Side-chain swaps in a nanobody against ClgR

The target is the transcriptional regulator ClgR from Actinomycetes, possibly one domain of it: MTPEPLWRHLLGDQLRSIRHRRGDTLEETARRAGISPQYLSEIERGRKEPSSEMIAAVAGALGLTLAELIRAVAGNLRGPTCRAGYALAA

The starting binder is a nanobody (VHH): EVQLLESGGGEVQPGGSLRLSCAASGFTFSNYDMSWYRQAPGKQREWVSTIFVLGVTTYAESVKGRFTISRDNAKNTLYLQMSSLRAEDTAVYYCAKESLYSTDSEDETNETYWGQGTLVTVKP

A model of the two together, with the target as the first chain:
Amino acid sequence: MTPEPLWRHLLGDQLRSIRHRRGDTLEETARRAGISPQYLSEIERGRKEPSSEMIAAVAGALGLTLAELIRAVAGNLRGPTCRAGYALAA
Amino acid sequence: EVQLLESGGGEVQPGGSLRLSCAASGFTFSNYDMSWYRQAPGKQREWVSTIFVLGVTTYAESVKGRFTISRDNAKNTLYLQMSSLRAEDTAVYYCAKESLYSTDSEDETNETYWGQGTLVTVKP
């Protein structure tokens, strides 16, 4: 049992988590990122593969650089489907 | 059992500094994003800062440049260094263990765990 979650799912989960922590609405974040709330919702649900430019725009709307967002997502790269944390690499 | 024990709160003059600590146990501390939240009397709990597993830090706009979040994974301890304190920073400050996933995903360990809080009072 070794499946890693797809990038779009890890990214979407992380974006939604950050937005929720901040108390920001989809509408507010989407407006700051220059996209529709519907498109942001699809990104957060892992239903879309946004371009690098779009990822950076959403990160900026949430107070992060692209590099910071990528590092935040990398902390969950191993996925918790079978194990918590980084243990799945073993 | 997840335990989060905040300390370091107290009274301080405007412009002063305090360092909050949160001793964590009952989970692999280094595997989780950790946050500080605060709740002023009569207000909703609000997010203050998060430190991610790989060390990225983020801050609410109201505290950016004045507060610094950090963690010591060897000691299972989260910190919040607060400086240039203002009256509006008066609140109970809570340490939080964030879920591995968004709280909206409802997967696995999808709960945020909270400490009991430590009171910070900035005198008028």

The site is largely helical. In the starting model, the binder's CDR2 residues F52, V53, L54, V56 and T58 cover target I18, L64 and the helix face from E68 to G75. Binder D33 and E98 form salt bridges with target R21, while framework residue W47 rests against target R21 and R22. In CDR3, Y101 meets target P80 and S102 meets target S17. Numbering runs sequentially along each chain, without an antibody scheme. All structures and outcomes here are computed, and none is measured.

What happens when the starting design takes the CDR2 swap L54→Q?

Prediction: The modelled interface deteriorates sharply. Binder L54 lies against target R71, A74 and G75, whereas the glutamine mutant cannot be placed reliably. A polar amide is probably a poor partner for a patch made of small residues and the hydrocarbon stem of an arginine.

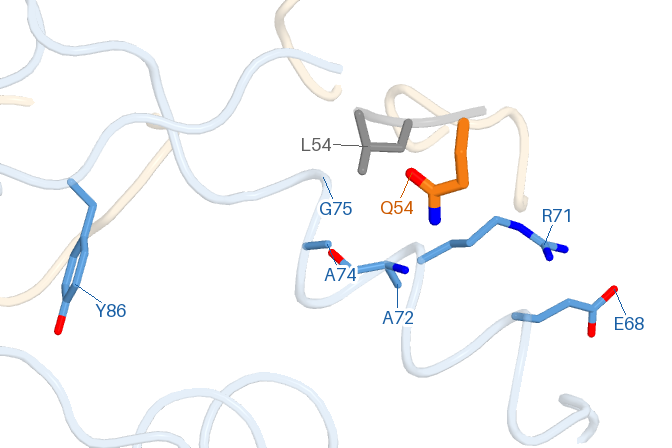
L54→Q beside target R71, A74 and G75, with the old side chain gray, the new one orange and target residues blue. Here and below, any dashes link polar atoms that lie close in one sampled model; a bond that most other predictions lack is treated as absent in the text.

How does S105→H, in CDR3, compare with the starting design?

Prediction: The two rank about level, so the starting design stays. Neither serine nor histidine keeps a steady contact with ClgR. The pose shifts and binder Y101 gains contact with target L10 and D13, to no clear advantage.

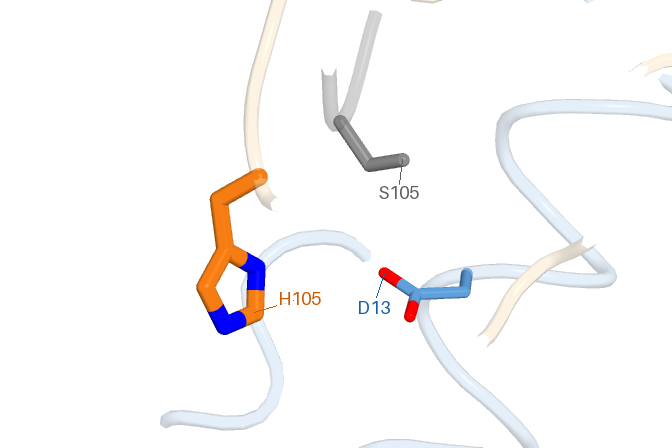
S105→H, shown with target D13.

What do the CDR3 swaps S99→T/S105→I do together?

Prediction: This mutant outperforms the start in silico and becomes the best design so far, so both swaps carry forward. Binder S99 grazes target R21, and T99 grazes both S17 and R21; position 105 has no lasting contact before or after. As the pose shifts, binder L100 meets target Q14, and binder Y101 gains contact with target R16 and a backbone hydrogen bond to S17. The two β-branched side chains may help by reshaping the loop, but neither can be credited alone.

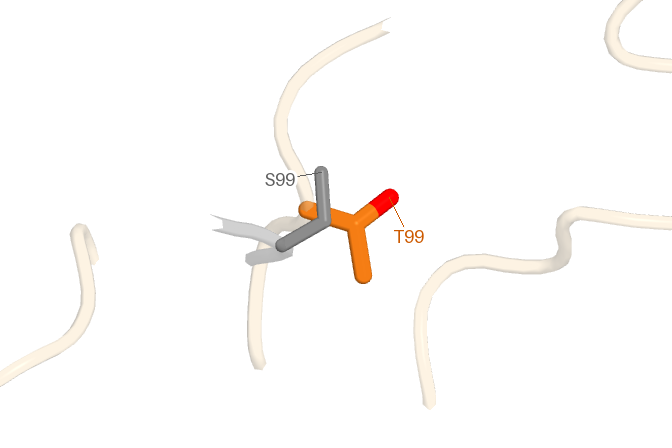
S99→T, with no target residue near enough to be drawn.

How does the design respond to V53→E in CDR2?

Prediction: It ranks far lower than the best design so far. Binder V53 sits on target G75, where the lack of a side chain leaves the helix surface open to close approach. Glutamate yields no dependable pose, plausibly because its charge is costly to bury there.

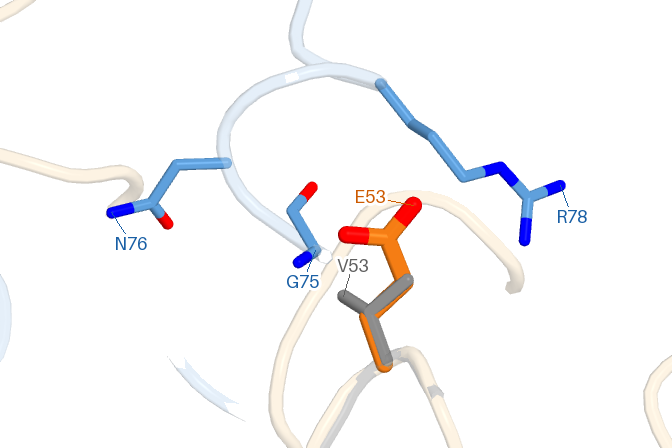
V53→E laid onto the earlier design's pose, with target G75, N76 and R78.

What follows from N31→W in CDR1?

Prediction: The mutant underperforms badly in silico. Binder N31 only brushes target R78, yet with tryptophan the placement of the nanobody becomes uncertain. So faint a contact does not explain the drop, although a rigid, bulky ring may be hard to accommodate.

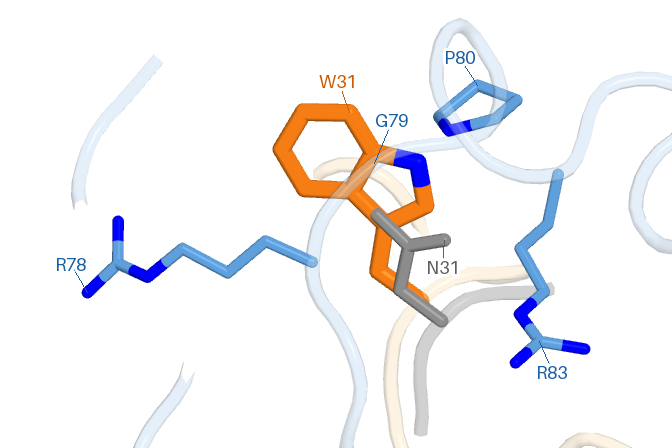
N31→W near target R78, G79, P80 and R83.

Where does the CDR3 mutant E106→Y rank?

Prediction: It ranks lower than the best design so far. Neither side chain at 106 touches the target consistently, but the pose moves. Binder D33 loses its packing against target R21, and binder Y101 loses its contact with target R16 and its backbone hydrogen bond to S17. The cost therefore appears to be indirect.

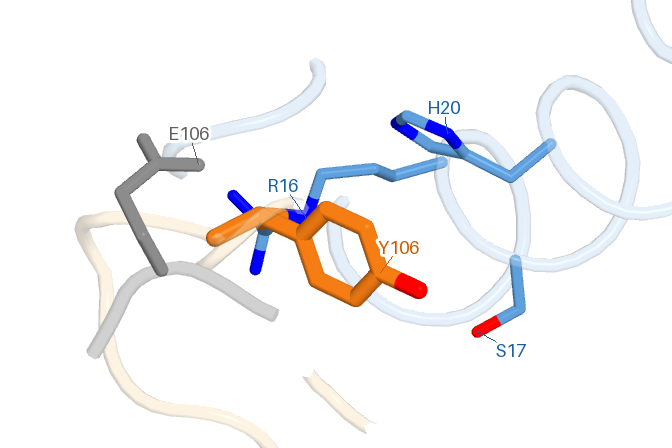
E106→Y with the old binder laid onto the new pose, showing target R16, S17 and H20.

What is the effect of V56→H in CDR2?

Prediction: The modelled interface deteriorates greatly. Binder V56 nestles against target E68 and R71, charged residues whose carbon stems can still offer a nonpolar surface. The histidine mutant has no convincing pose, suggesting that its larger, more polar ring fits this spot poorly.

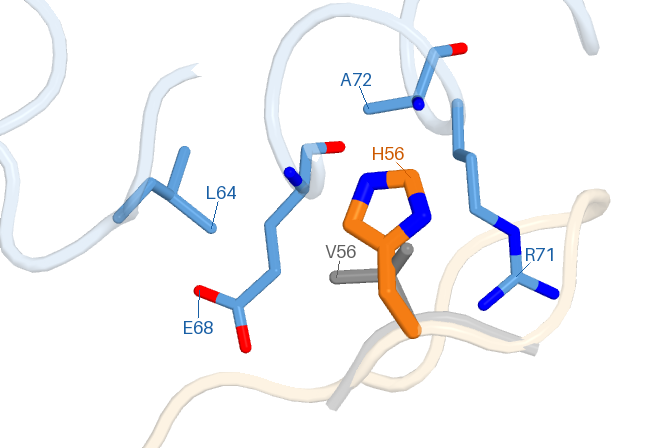
V56→H laid onto the earlier design's pose, with target L64, E68, R71 and A72.

How does L54→Y fare in CDR2?

Prediction: It ranks far lower. In the best design so far, L54 contacts target A74, G75 and R78 and makes a backbone hydrogen bond to R71. No reliable complex emerges with tyrosine. Taken with the glutamine mutant, this suggests that both the shape and the nonpolar character of leucine matter.

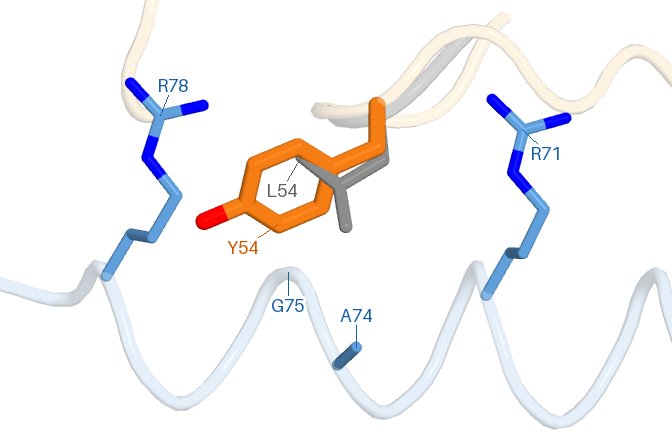
L54→Y laid onto the earlier design's pose, with target R71, A74, G75 and R78.

What does T99→W do in CDR3?

Prediction: The mutant underperforms by a wide margin in silico. Binder T99 only skims target S17 and R21, and tryptophan leaves the pose unresolved. Since serine and threonine are both accommodated, the loop may have room only for a small residue here.

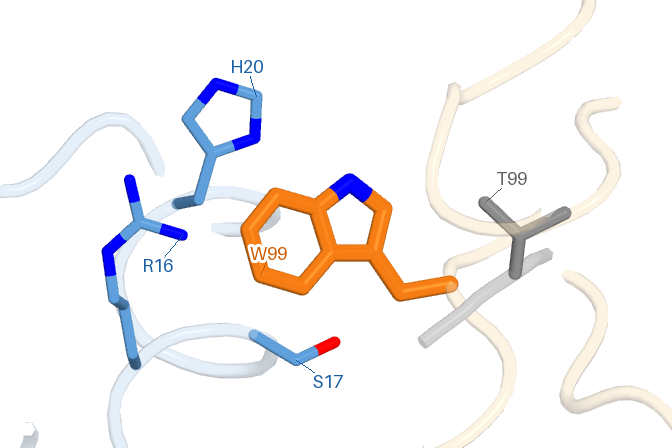
T99→W near target R16, S17 and H20.

What comes of the CDR3 pair E98→D/Y101→F?

Prediction: The modelled interface deteriorates severely. Beforehand, binder E98 lies against target R21, while binder Y101 contacts target R16 and H20 and has a backbone hydrogen bond to S17. Afterward there is no trustworthy pose. Aspartate shortens the acid's reach and phenylalanine removes a hydroxyl; either or both could be responsible.

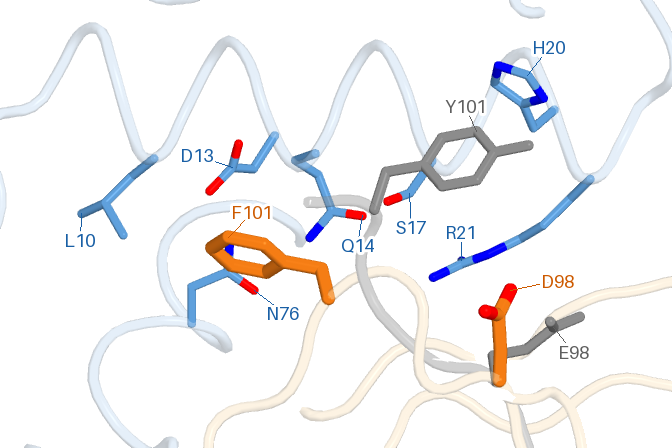
E98→D/Y101→F laid onto the earlier design's pose, with target residues including D13, Q14, S17, H20 and R21.

How does N31→R in CDR1 compare with the best design so far?

Prediction: It ranks higher and takes over, so R31 is carried forward with T99 and I105. Where binder N31 brushes target R78, the new arginine puts a positive charge close to that same positive residue, and the pose shifts. Like charges ordinarily repel, so the contacts do not readily explain the gain. Arginines can stack against each other, and a flexible chain might fit where tryptophan does not, but this is conjecture.

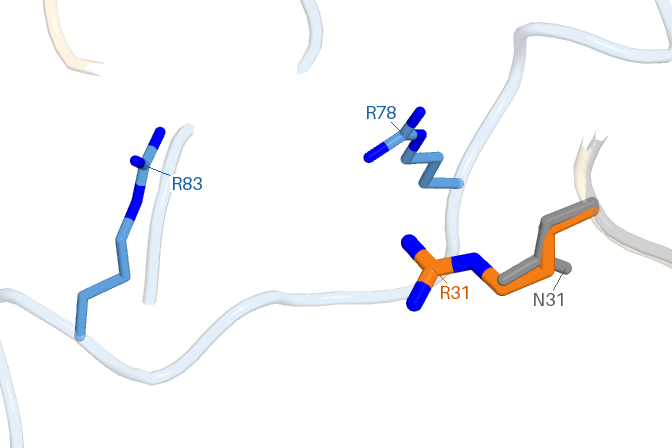
N31→R beside target R78 and R83.

What happens with D33→K in CDR1?

Prediction: The mutant ranks far lower. Binder D33 lies against target R21 and forms a salt bridge with it, and the lysine version cannot be positioned with confidence. The likely cause is that an attraction at the heart of the site becomes a repulsion.

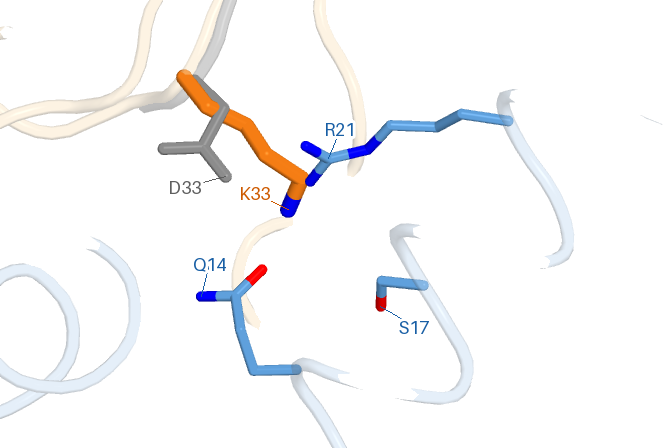
D33→K laid onto the earlier design's pose, with target Q14, S17 and R21.

How does the design take F52→R in CDR2?

Prediction: It underperforms heavily in silico. The ring of binder F52 covers target I18 and A72, nonpolar residues from separate helical stretches. Arginine gives no credible pose, presumably because it brings a charge onto a hydrophobic patch that suits the ring.

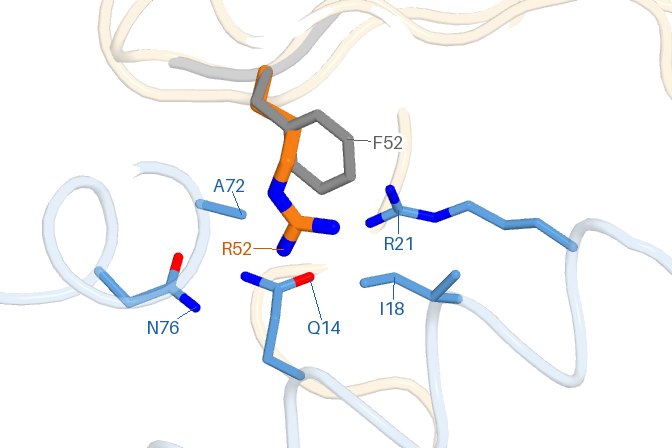
F52→R laid onto the earlier design's pose, with target Q14, I18, R21, A72 and N76.

What does L54→Y do now that the binder carries R31?

Prediction: The modelled interface again deteriorates sharply. Binder L54 still rests on target A74 and G75, with its backbone hydrogen bond to R71, and tyrosine again leaves the placement in doubt. The same result in both backgrounds points to a local preference for leucine.

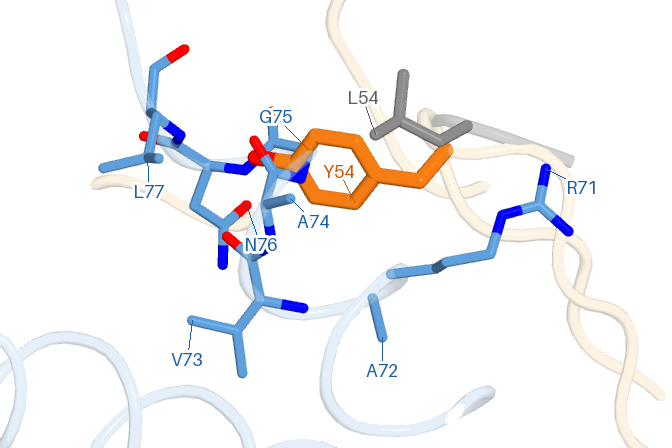
L54→Y laid onto the earlier design's pose, with target R71 through L77.

Where does the CDR3 swap D104→N leave the design?

Prediction: Its rank is essentially unchanged, and the best design so far keeps D104. The aspartate has only a glancing contact with target R83, and the asparagine an equally faint one with target P5. The negative charge seems to contribute little here.

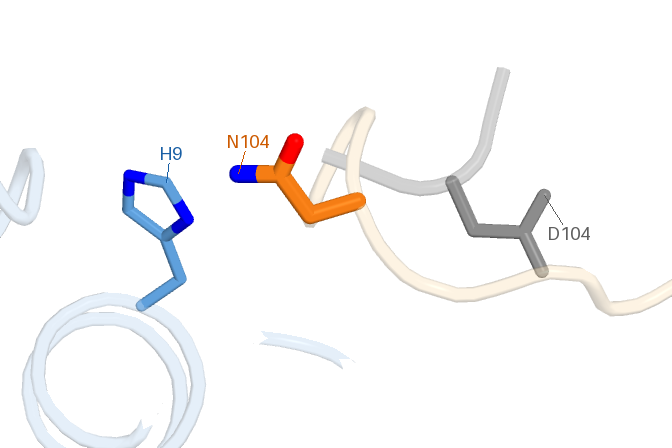
D104→N with the old binder laid onto the new pose, showing target H9.

What results from V56→L in CDR2?

Prediction: The mutant ranks far lower. Binder V56 fits against target E68 and R71, while leucine produces no dependable complex despite being nonpolar too. Histidine and leucine are both larger than valine and lack its β-branch, so size and shape probably count for more than hydrophobicity alone.

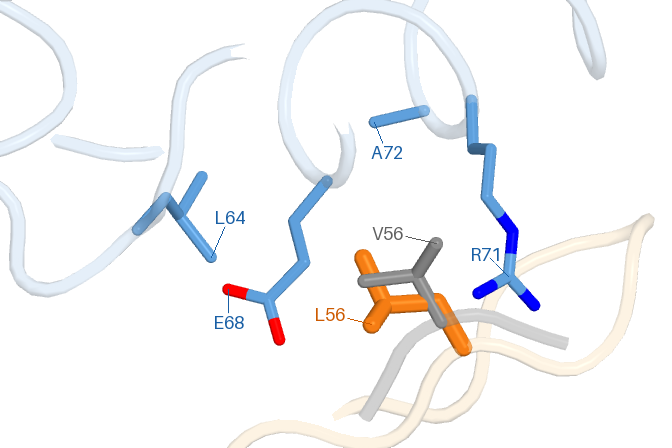
V56→L among target L64, E68, R71 and A72.

How does S35→A in CDR1 fare?

Prediction: It falls far behind in silico. Binder S35 makes only marginal contact with target R21, yet the alanine mutant has no reliable pose. That contact hardly accounts for the loss. The hydroxyl might help organize the binder side chains around target R21.

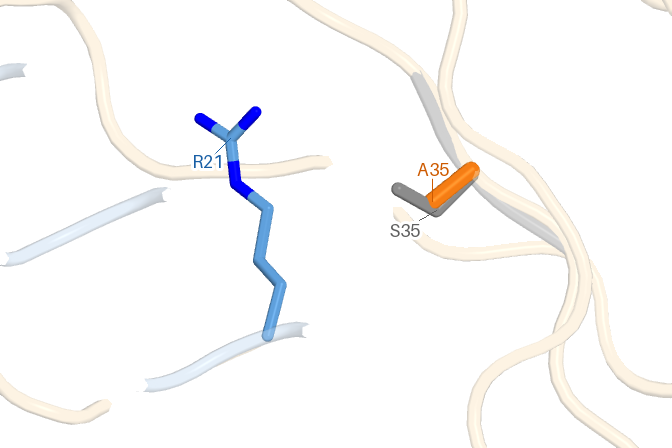
S35→A laid onto the earlier design's pose, with target R21.

What is the effect of Y101→P in CDR3?

Prediction: The modelled interface improves, and the swap is kept. Binder Y101 lies against target R16 and S17, with a backbone hydrogen bond to S17. Proline instead sits against target D13, Q14 and N76, touching both helical stretches. Its compact ring may fit between them and stiffen the loop, which could outweigh the lost hydrogen bond.

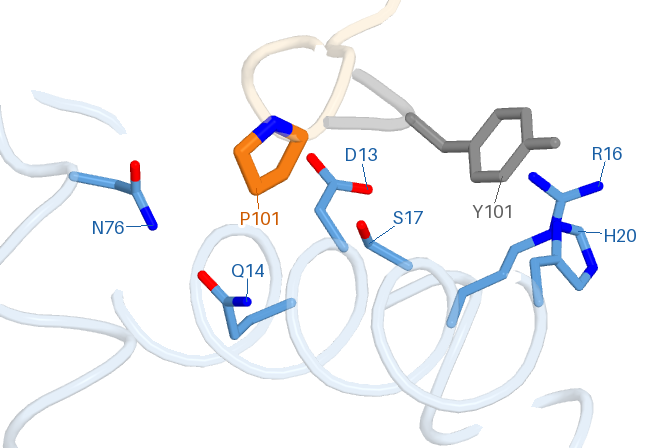
Y101→P with target D13, Q14, R16, S17, H20 and N76.

The best design overall carries N31→R/S99→T/Y101→P/S105→I. It ranks far higher than the start, and its interface is predicted with moderate confidence.

Its sequence is: EVQLLESGGGEVQPGGSLRLSCAASGFTFSRYDMSWYRQAPGKQREWVSTIFVLGVTTYAESVKGRFTISRDNAKNTLYLQMSSLRAEDTAVYYCAKETLPSTDIEDETNETYWGQGTLVTVKP

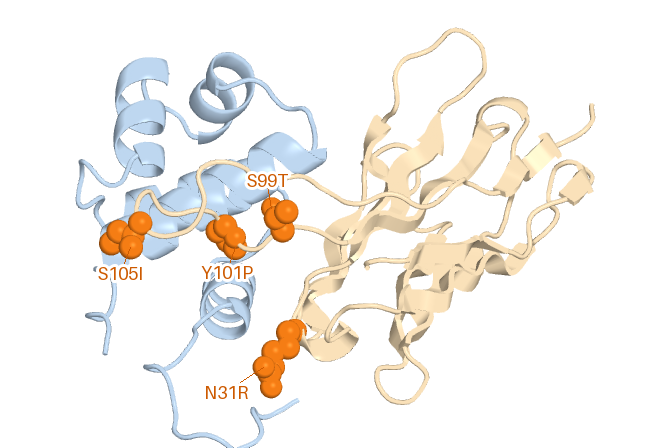
The whole final complex, with ClgR pale blue, the nanobody pale orange and the side chains that differ from the start as orange spheres.

Against ClgR, the predictions favor a closely fitted, mostly nonpolar CDR2: an aromatic F52 on target I18 and A72, V53 on target G75, L54 on target A74 and G75, and a compact V56 against target E68 and R71. They also favor acidic D33 and E98 on the binder, paired with target R21, and binder S35 nearby. Binder W47, on target R21 and R22, and binder T58, on target L64, complete this core, though neither is varied here.

Around the core, the predictions favor proline at binder 101, against target D13, Q14 and N76, and arginine at binder 31, against target R78. Binder T99 and I105 are supported only as a pair. They disfavor arginine at binder 52, glutamate at 53, polar or aromatic replacements at 54, larger residues at 56, a positive charge at 33, alanine at 35, tryptophan at 31 or 99, tyrosine at 106, and the combination E98→D/Y101→F.